Nanobody substitutions against serine O-acetyltransferase

The target was serine O-acetyltransferase from Halobacteria.

Target sequence: MVLPKSTEIPHPIGIVIGHEAKVGANVRIQQHVTLGRPIPERSAGYPKVGDGVVIGTGSTVLGDVSVGEDARIGANSVVLNDVCPDTTVVGSPATEIDQSQ

Starting nanobody: EVQLVESGGGVVQPGGSLRLSCAASGFTFSNKGMSWVRQAPGKGPEWVSYIKYDGSYTRYADSVKGRFTISRDNSKNTLYLQMNSLRPEDTALYYCAKPGFSRRDPGRGLSSQGTLVTVSS

A model of the two together, with the target as the first chain:
């Protein structure tokens, strides 16, 4: 696994990236982030992280999940489904933050 | 193996309508967002539209907004694009795709044959 040179890792501690995970340009990965499989079975793929994504500390992205460009994953989130471009998700399981009032 | 097969293209007059379909297999379709990408003759690929895995979020390129509607039927593993008020500049080979890294570089990972839409009088 080769990360793009544009990848920002401010605190390179506790980061686990599975061999087949794909990371786009200008992605920021905080400490204690995991990009991998949900369980040790052979059926699931690895995450694909779009350009410009920010992944908050302690978050886990598991399985055949696409994180859309410029999305933000809040701290301590567990991402098990695709994340739309330009959205913010938080929680375990992660869901979109509703900004409508 | 992942397979995406587009259909529904054809020749139409300006102002006409077409509905494209994309049959998906080889992955859990109901868990993946999907996109339409088009490529006009002699031009680079252009992202057209995106739909979330459950259909609850959609986005469109400015050039097609208000005229095209993306939808999906997860029970049939099928993605759709309803194209109305077609213009000659909509002439292109249309592909469905799993989401790429960026809408600014939509051609990465296209592997299907596409379906041709020709809009001419």
């Amino acid at each position: 696994m080769v990360l793009p040179k544009s990848t920002e890792i401010p605190h390179p501690i506790g980061i686990v990236i599975g061999h087949e995970a794909k990371v786009g340009a200008n992605v920021r990965i905080q400490q204690h982030v995991t990009l991998g499989r949900p369980i040790p079975e052979r059926s699931a793929g690895y995450p694909k992280v779009g350009d410009g994504v920010v992944i908050g500390t302690g978050s886990t992205v598991l399985g055949d999940v696409s994180v859309g460009e410029d999305a933000r994953i809040g701290a301590n989130s567990v991402v098990l489904n695709d994340v739309c471009p330009d959205t913010t998700v938080v929680g375990s399981p992660a869901t979109e933050i509703d900004q409508s009032q | 193996e992942v397979q995406l097969v587009e259909s529904g293209g054809g020749v139409v007059q300006p102002g006409g309508s077409l509905r494209l379909s994309c049959a998906a297999s080889g992955f859990t379709f109901s868990n993946k967002g999907m996109s339409w990408v088009r490529q006009a003759p002699g031009k680079g690929p252009e992202w057209v539209s995106y739909i979330k895995y459950d259909g609850s979020y959609t986005r469109y390129a400015d050039s097609v907004k208000g005229r095209f509607t993306i939808s999906r039927d997860n029970s049939k593993n099928t993605l759709y694009l309803q194209m109305n008020s077609l213009r000659p500049e909509d002439t292109a080979l249309y592909y469905c795709a799993k989401p790429g890294f960026s809408r600014r570089d939509p051609g990465r990972g296209l592997s299907s044959q596409g379906t041709l839409v020709t809009v001419s009088s």

The structures and binding effects described here, however plausible, were computed rather than measured.

1. G109D, in the binder's CDR3 (numbering is sequential along each chain), was predicted to bind far more tightly than the starting design. Glycine had made no lasting contact, whereas aspartate formed a salt bridge with target K48. That new charge pair probably outweighed the loss of packing between binder R103 and target E69. The variant became the reference, meaning the best design so far.

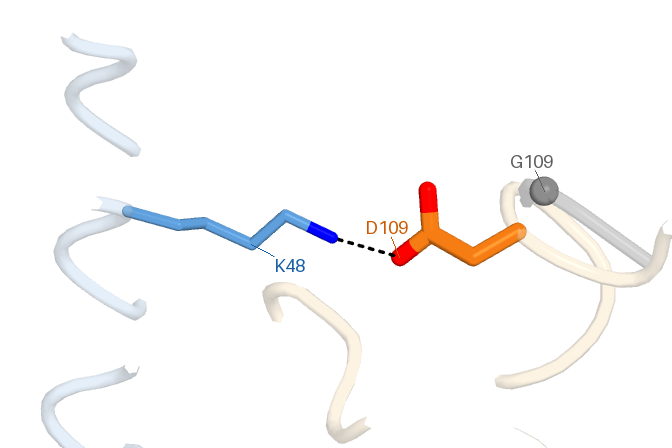
G109D beside target K48, with the old side chain in gray, the new one in orange and target residues in blue. In every panel, a dashed line is a polar contact in that particular model; the text follows the consensus of the predictions, so the two can differ.

2. Swapping in K52R, in CDR2, left a weaker predicted binder than the reference. Like lysine, arginine rested against target C84 and formed a salt bridge with target E96. The contacts therefore did not explain the drop, and lysine stayed.

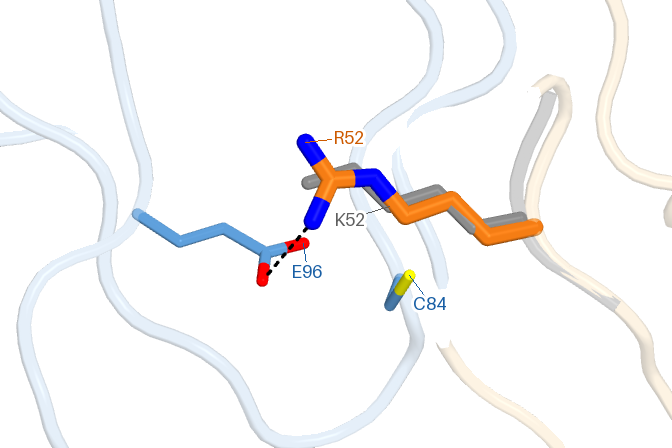
K52R with target C84 and E96.

3. The P99S variant, altered early in CDR3, was set against the reference, and its computed binding was inferior. Proline had packed against target S66 and made a backbone hydrogen bond to target K48; serine instead hydrogen-bonded to S66. Binder F101 also lost contact with target V23. A new salt bridge from binder R104 to target D70 apparently did not compensate in this background, and the substitution was not kept.

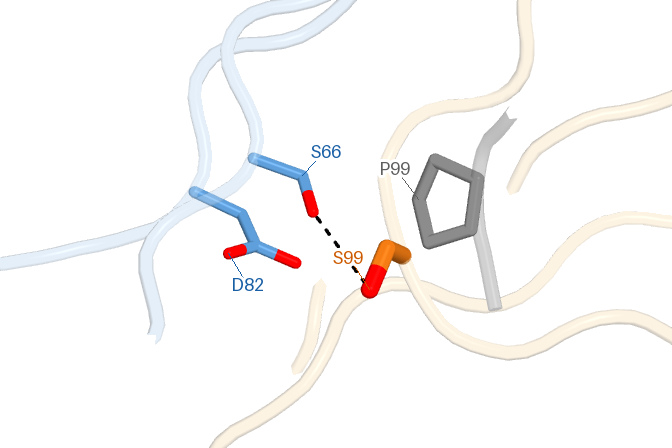
P99S with target S66 and D82.

4. K32Y, in CDR1, was flagged as much looser than the reference in predicted binding. Lysine had lain against target D64 and D82, forming salt bridges with them and a hydrogen bond to target S66. The tyrosine variant could not be placed reliably. A neutral ring presumably suited this acidic patch poorly, and K32 was retained.

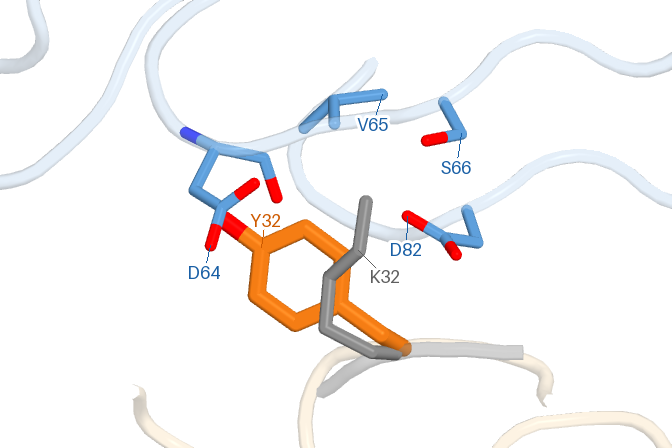
K32Y laid onto the earlier design's pose, with target D64, V65, S66 and D82.

5. Introducing R104I in CDR3 made the modelled binding far weaker. Although this arginine had formed a salt bridge with target E69 in the starting design, it only grazed E69 in the reference, and the isoleucine variant gave no trustworthy binding geometry. Losing a positive charge near an acidic surface may have mattered, but so faint a contact did not account for the size of the drop. Arginine stayed.

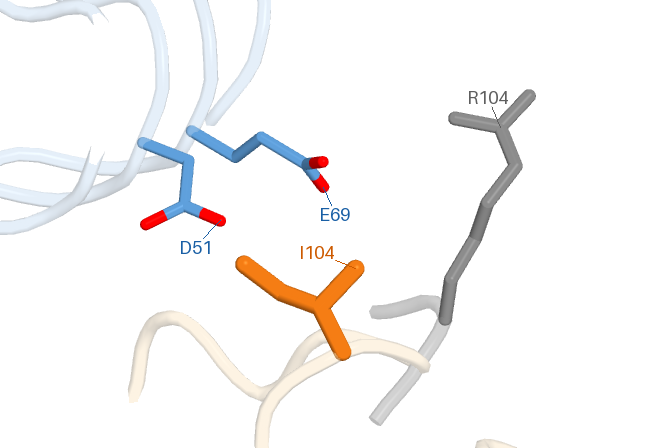
R104I with target D51 and E69.

6. Compared with the reference, K32R was predicted to be far inferior. Arginine still packed against target D64 and D82, kept the D64 salt bridge and added a hydrogen bond to that residue's backbone. However, the salt bridge to D82 and the hydrogen bond to target S66 were gone. Together with step 4, this suggested that the site needed lysine's shape as well as its charge, and lysine remained.

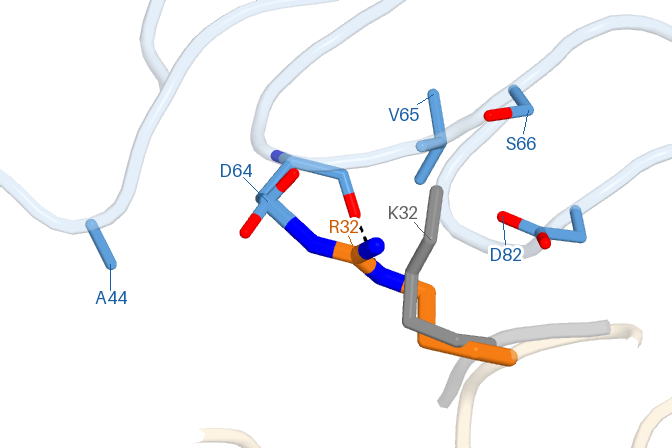
K32R with target A44, D64, V65, S66 and D82.

7. F101K, in CDR3, came out far looser than the reference in the prediction. Phenylalanine had lain across target K22, V23, G24 and K48, while its backbone hydrogen-bonded to the backbone of target D51. No dependable placement emerged for the variant, which was dropped. It probably suffered from losing a broad packing surface and from bringing positive charge close to the target's lysines.

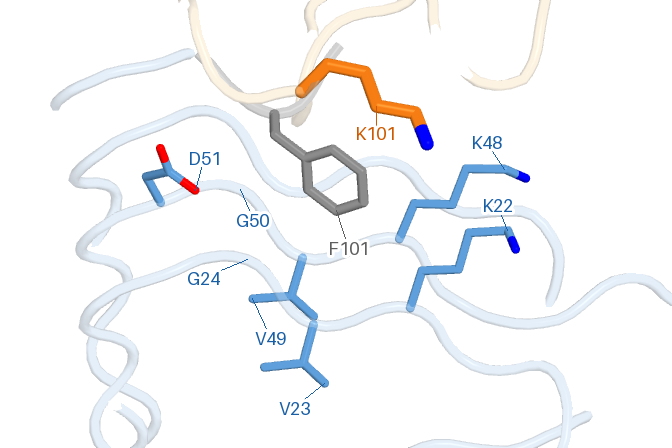
F101K with target K22 to G24 and K48 to D51.

8. Putting R103T into CDR3 weakened the expected binding. Arginine had formed salt bridges with target E69 and D86. Threonine preserved the backbone hydrogen bond to E69 and added a side-chain one, but a short, neutral residue could not replace the charge pairing, a likely cause of the decline. Binder Y57 also lost its hydrogen bond to the backbone of target P85 and its packing against target T87. R103 was kept.

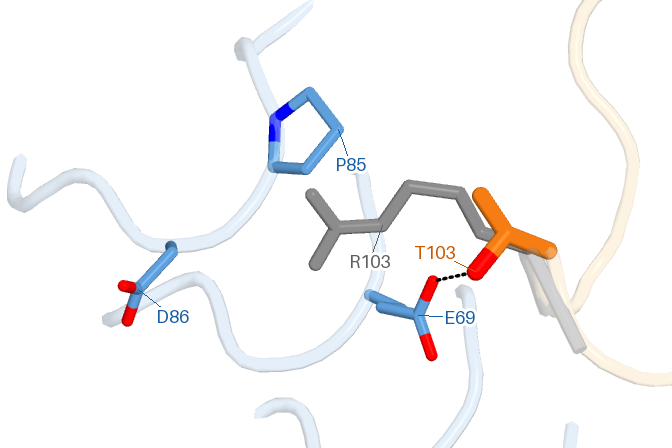
R103T with target E69, P85 and D86.

9. The D109W variant was weighed against the reference, and its predicted binding was far inferior. It removed the salt bridge to target K48 gained in step 1, and its position on the target was uncertain. The result fitted the idea that a small acid belonged opposite that lysine, though tryptophan's bulk may also have hurt. Aspartate stayed.

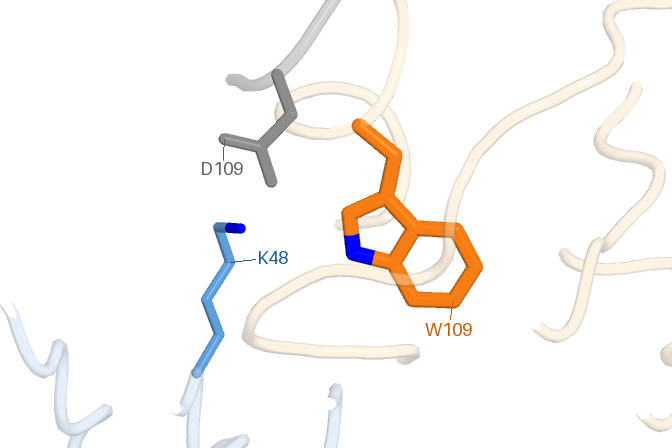
D109W with target K48.

10. K98Y, at the base of CDR3, was computed to bind much more loosely and was discarded. Lysine and tyrosine alike only brushed target D64. Elsewhere, binder K32 lost packing against D64 and binder F101 against target V23, while binder P99 gained packing against target K48 and binder R103 a salt bridge with target D70. The ring may have disturbed the neighbouring loops, but these mixed changes gave no clear explanation.

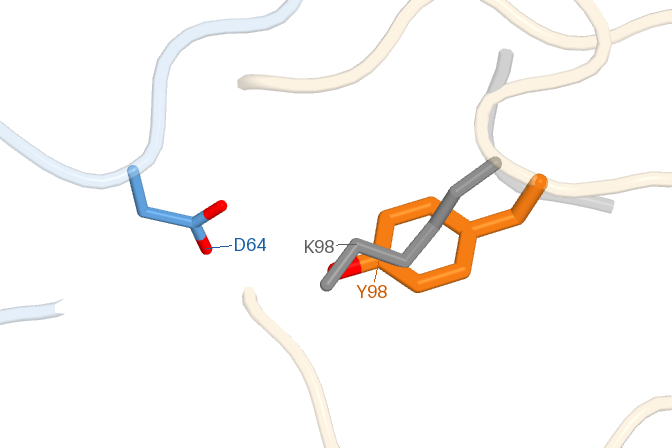
K98Y with target D64.

11. Swapping in R103H left a far weaker predicted binder. Histidine packed against target E69 and hydrogen-bonded to it, but arginine's backbone hydrogen bond to E69 and its salt bridges with target E69 and D86 disappeared. Binder Y57 again lost its hold on target P85 and T87. Being shorter and mostly uncharged, histidine was probably a poor partner for these acids, and arginine remained.

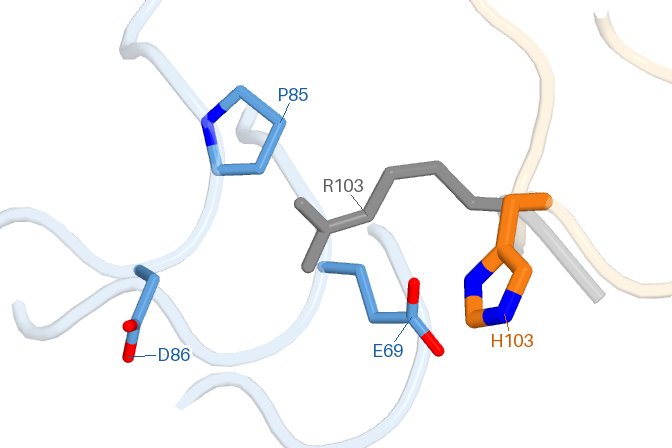
R103H with target E69, P85 and D86.

12. Against the reference, Y50N, at the start of CDR2, was far inferior in modelled binding. The tyrosine ring had covered target C84 and P85, and the asparagine variant had no convincing bound arrangement. A small polar amide probably could not cover this nonpolar patch as the ring had. Tyrosine was retained.

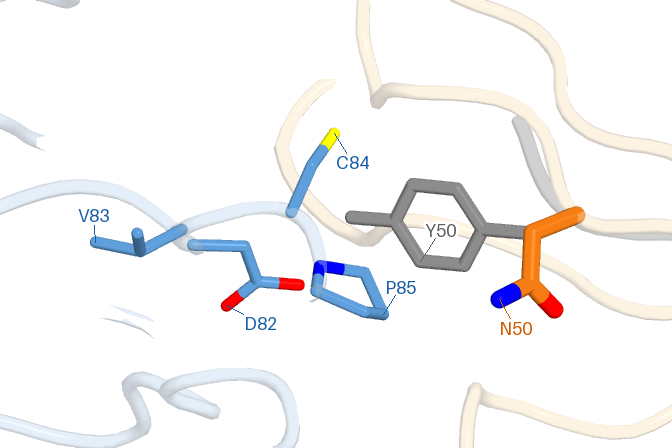
Y50N with target D82, V83, C84 and P85.

13. R59N, on the strand leaving CDR2, was predicted to be about indistinguishable from the reference. Neither residue touched the target consistently. Binder Y57 lost its hydrogen bond to the backbone of target P85 and its packing against target T87 at no evident cost, suggesting that the same losses had not driven the results of steps 8 and 11. The reference was unchanged.

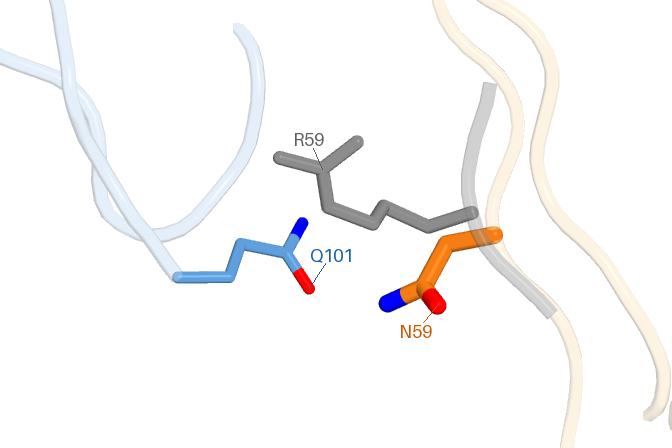
R59N with target Q101.

14. Introducing R103Y made the computed binding far weaker. Tyrosine could not supply arginine's salt bridges to target E69 and D86, and the variant could not be positioned with any certainty. With threonine and histidine also falling short, the simplest inference was that this position favored a long, positively charged side chain. Arginine stayed.

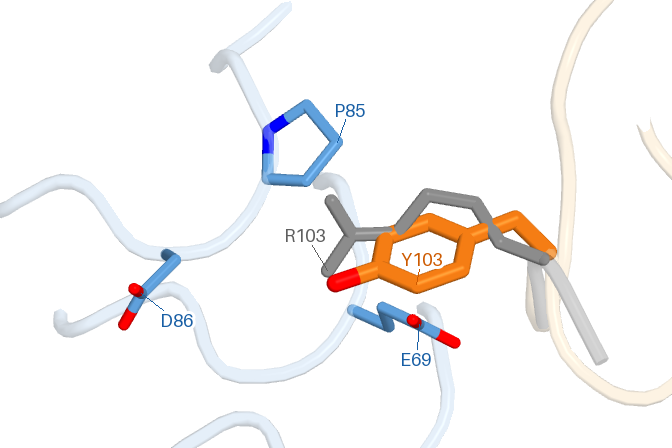
R103Y with target E69, P85 and D86.

15. The G100L variant, in CDR3, was set against the reference, and its predicted binding was superior. Leucine, like glycine, made only glancing contact with target K48, and binder F101 lost its packing against target V23, so the contacts did not explain the gain. Replacing a flexible glycine may have steadied the loop. G100L/G109D became the reference.

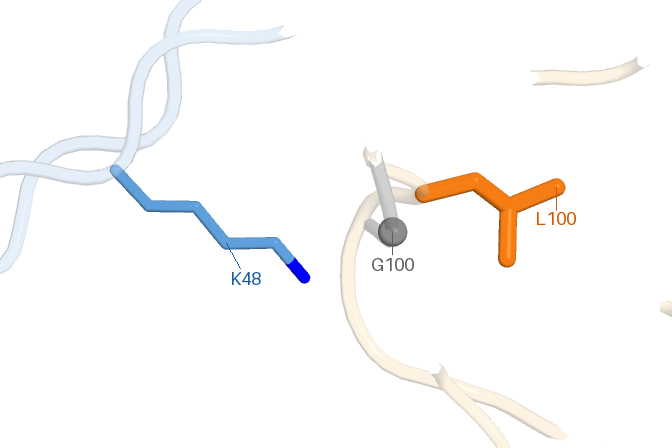
G100L with target K48.

16. L100Y was flagged as far looser than that reference in predicted binding. Tyrosine packed against target K48, which leucine had hardly reached. Meanwhile, binder P99 lost its backbone hydrogen bond to K48 and its packing against target S66, and binder F101 came away from K48. The larger ring appeared to gain its contact at its neighbours' expense, and leucine was kept.

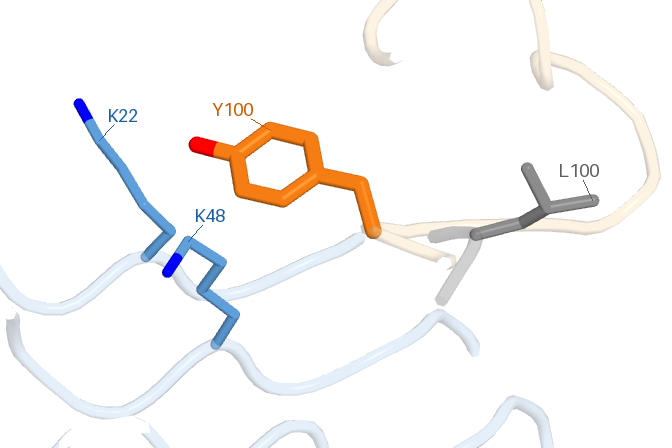
L100Y with target K22 and K48.

17. Swapping in P99S, now beside L100, left a stronger predicted binder. Serine gave up proline's backbone hydrogen bond to target K48 and only skimmed target S66, but the contacts around it shifted. Binder L100 gained a backbone-to-backbone hydrogen bond with target E69 and packing against target P85. Binder F101 left target K22 and G24 for G50, and binder S102 stopped packing against target D51. Since the same substitution had hurt beside G100 in step 3, releasing proline's constraint probably paid only with leucine there to use the new arrangement. P99S was carried forward.

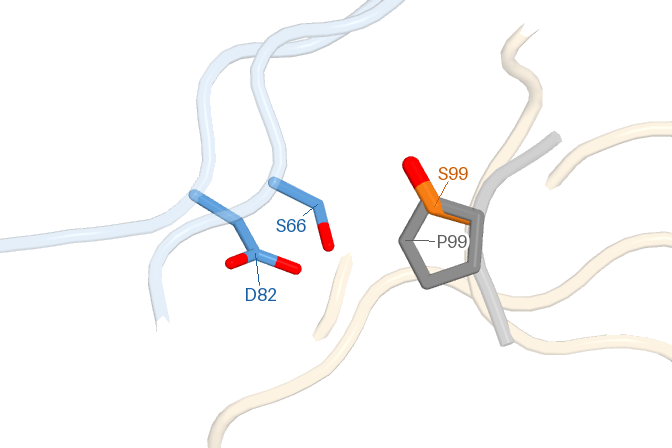
P99S with target S66 and D82.

18. Compared with this reference, F101Y showed about the same computed binding. Either ring packed against target K48, G50 and S66, and the backbone pairing with target D51 persisted. The tyrosine hydroxyl added a hydrogen bond to S66 without evident benefit, perhaps because it merely replaced bonds to water. Phenylalanine stayed.

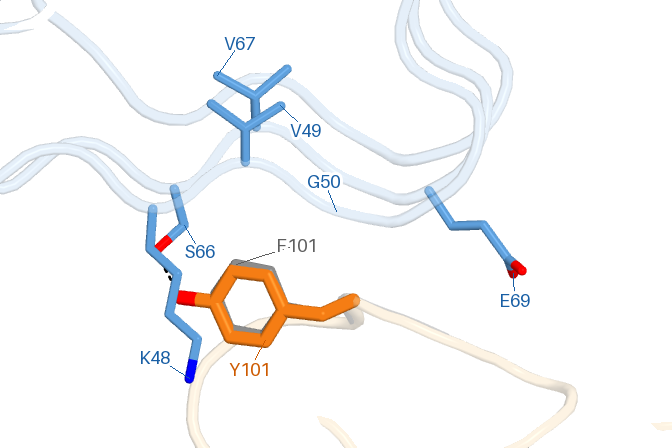
F101Y with target K48, V49, G50, S66, V67 and E69.

The best design overall was P99S/G100L/G109D, with a confidently modelled interface and far better predicted binding than the start.

Final sequence: EVQLVESGGGVVQPGGSLRLSCAASGFTFSNKGMSWVRQAPGKGPEWVSYIKYDGSYTRYADSVKGRFTISRDNSKNTLYLQMNSLRPEDTALYYCAKSLFSRRDPGRDLSSQGTLVTVSS

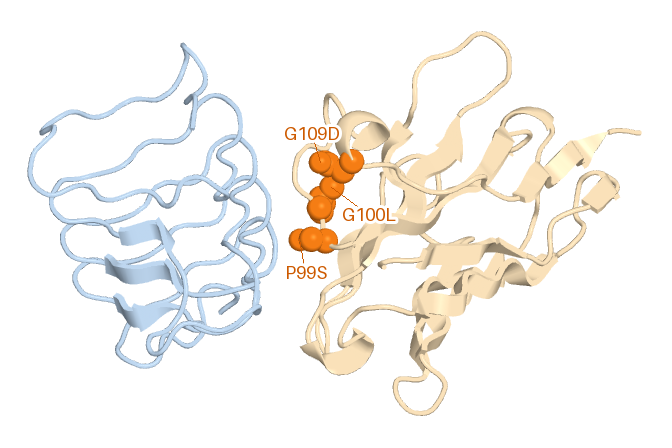
The whole final complex, with the target in pale blue, the binder in pale orange and the side chains of P99S/G100L/G109D as orange spheres.

The predictions favored a binder that matched the charges on these largely acidic target loops. Binder position 32 did best as lysine, pairing with target D64 and D82 and hydrogen-bonding to S66. Binder position 103 favored arginine, which finally reached target E69, D70 and D86. Binder K52 paired with target E96, and binder D109 with target K48. Binder R108 also met target D51 in the final model, although that position was never varied.

For packing, the predictions favored aromatic rings at binder position 50, over target C84 and P85, and at binder position 101, where phenylalanine or tyrosine lay against target K48, G50 and S66. Leucine suited binder position 100, and serine at 99 helped only once that leucine was present. In this combination, the CDR3 backbone paired with the backbones of target D51 and E69.

The changes to avoid in the binder, as predicted, were removing those charges or rings, exchanging lysine for arginine at 32 or 52, and placing bulky aromatics at 98, 100 or 109. A faint contact did not make a position safe to change: replacing binder K98 with tyrosine or R104 with isoleucine carried a large predicted cost, so the positive residues were favored there too.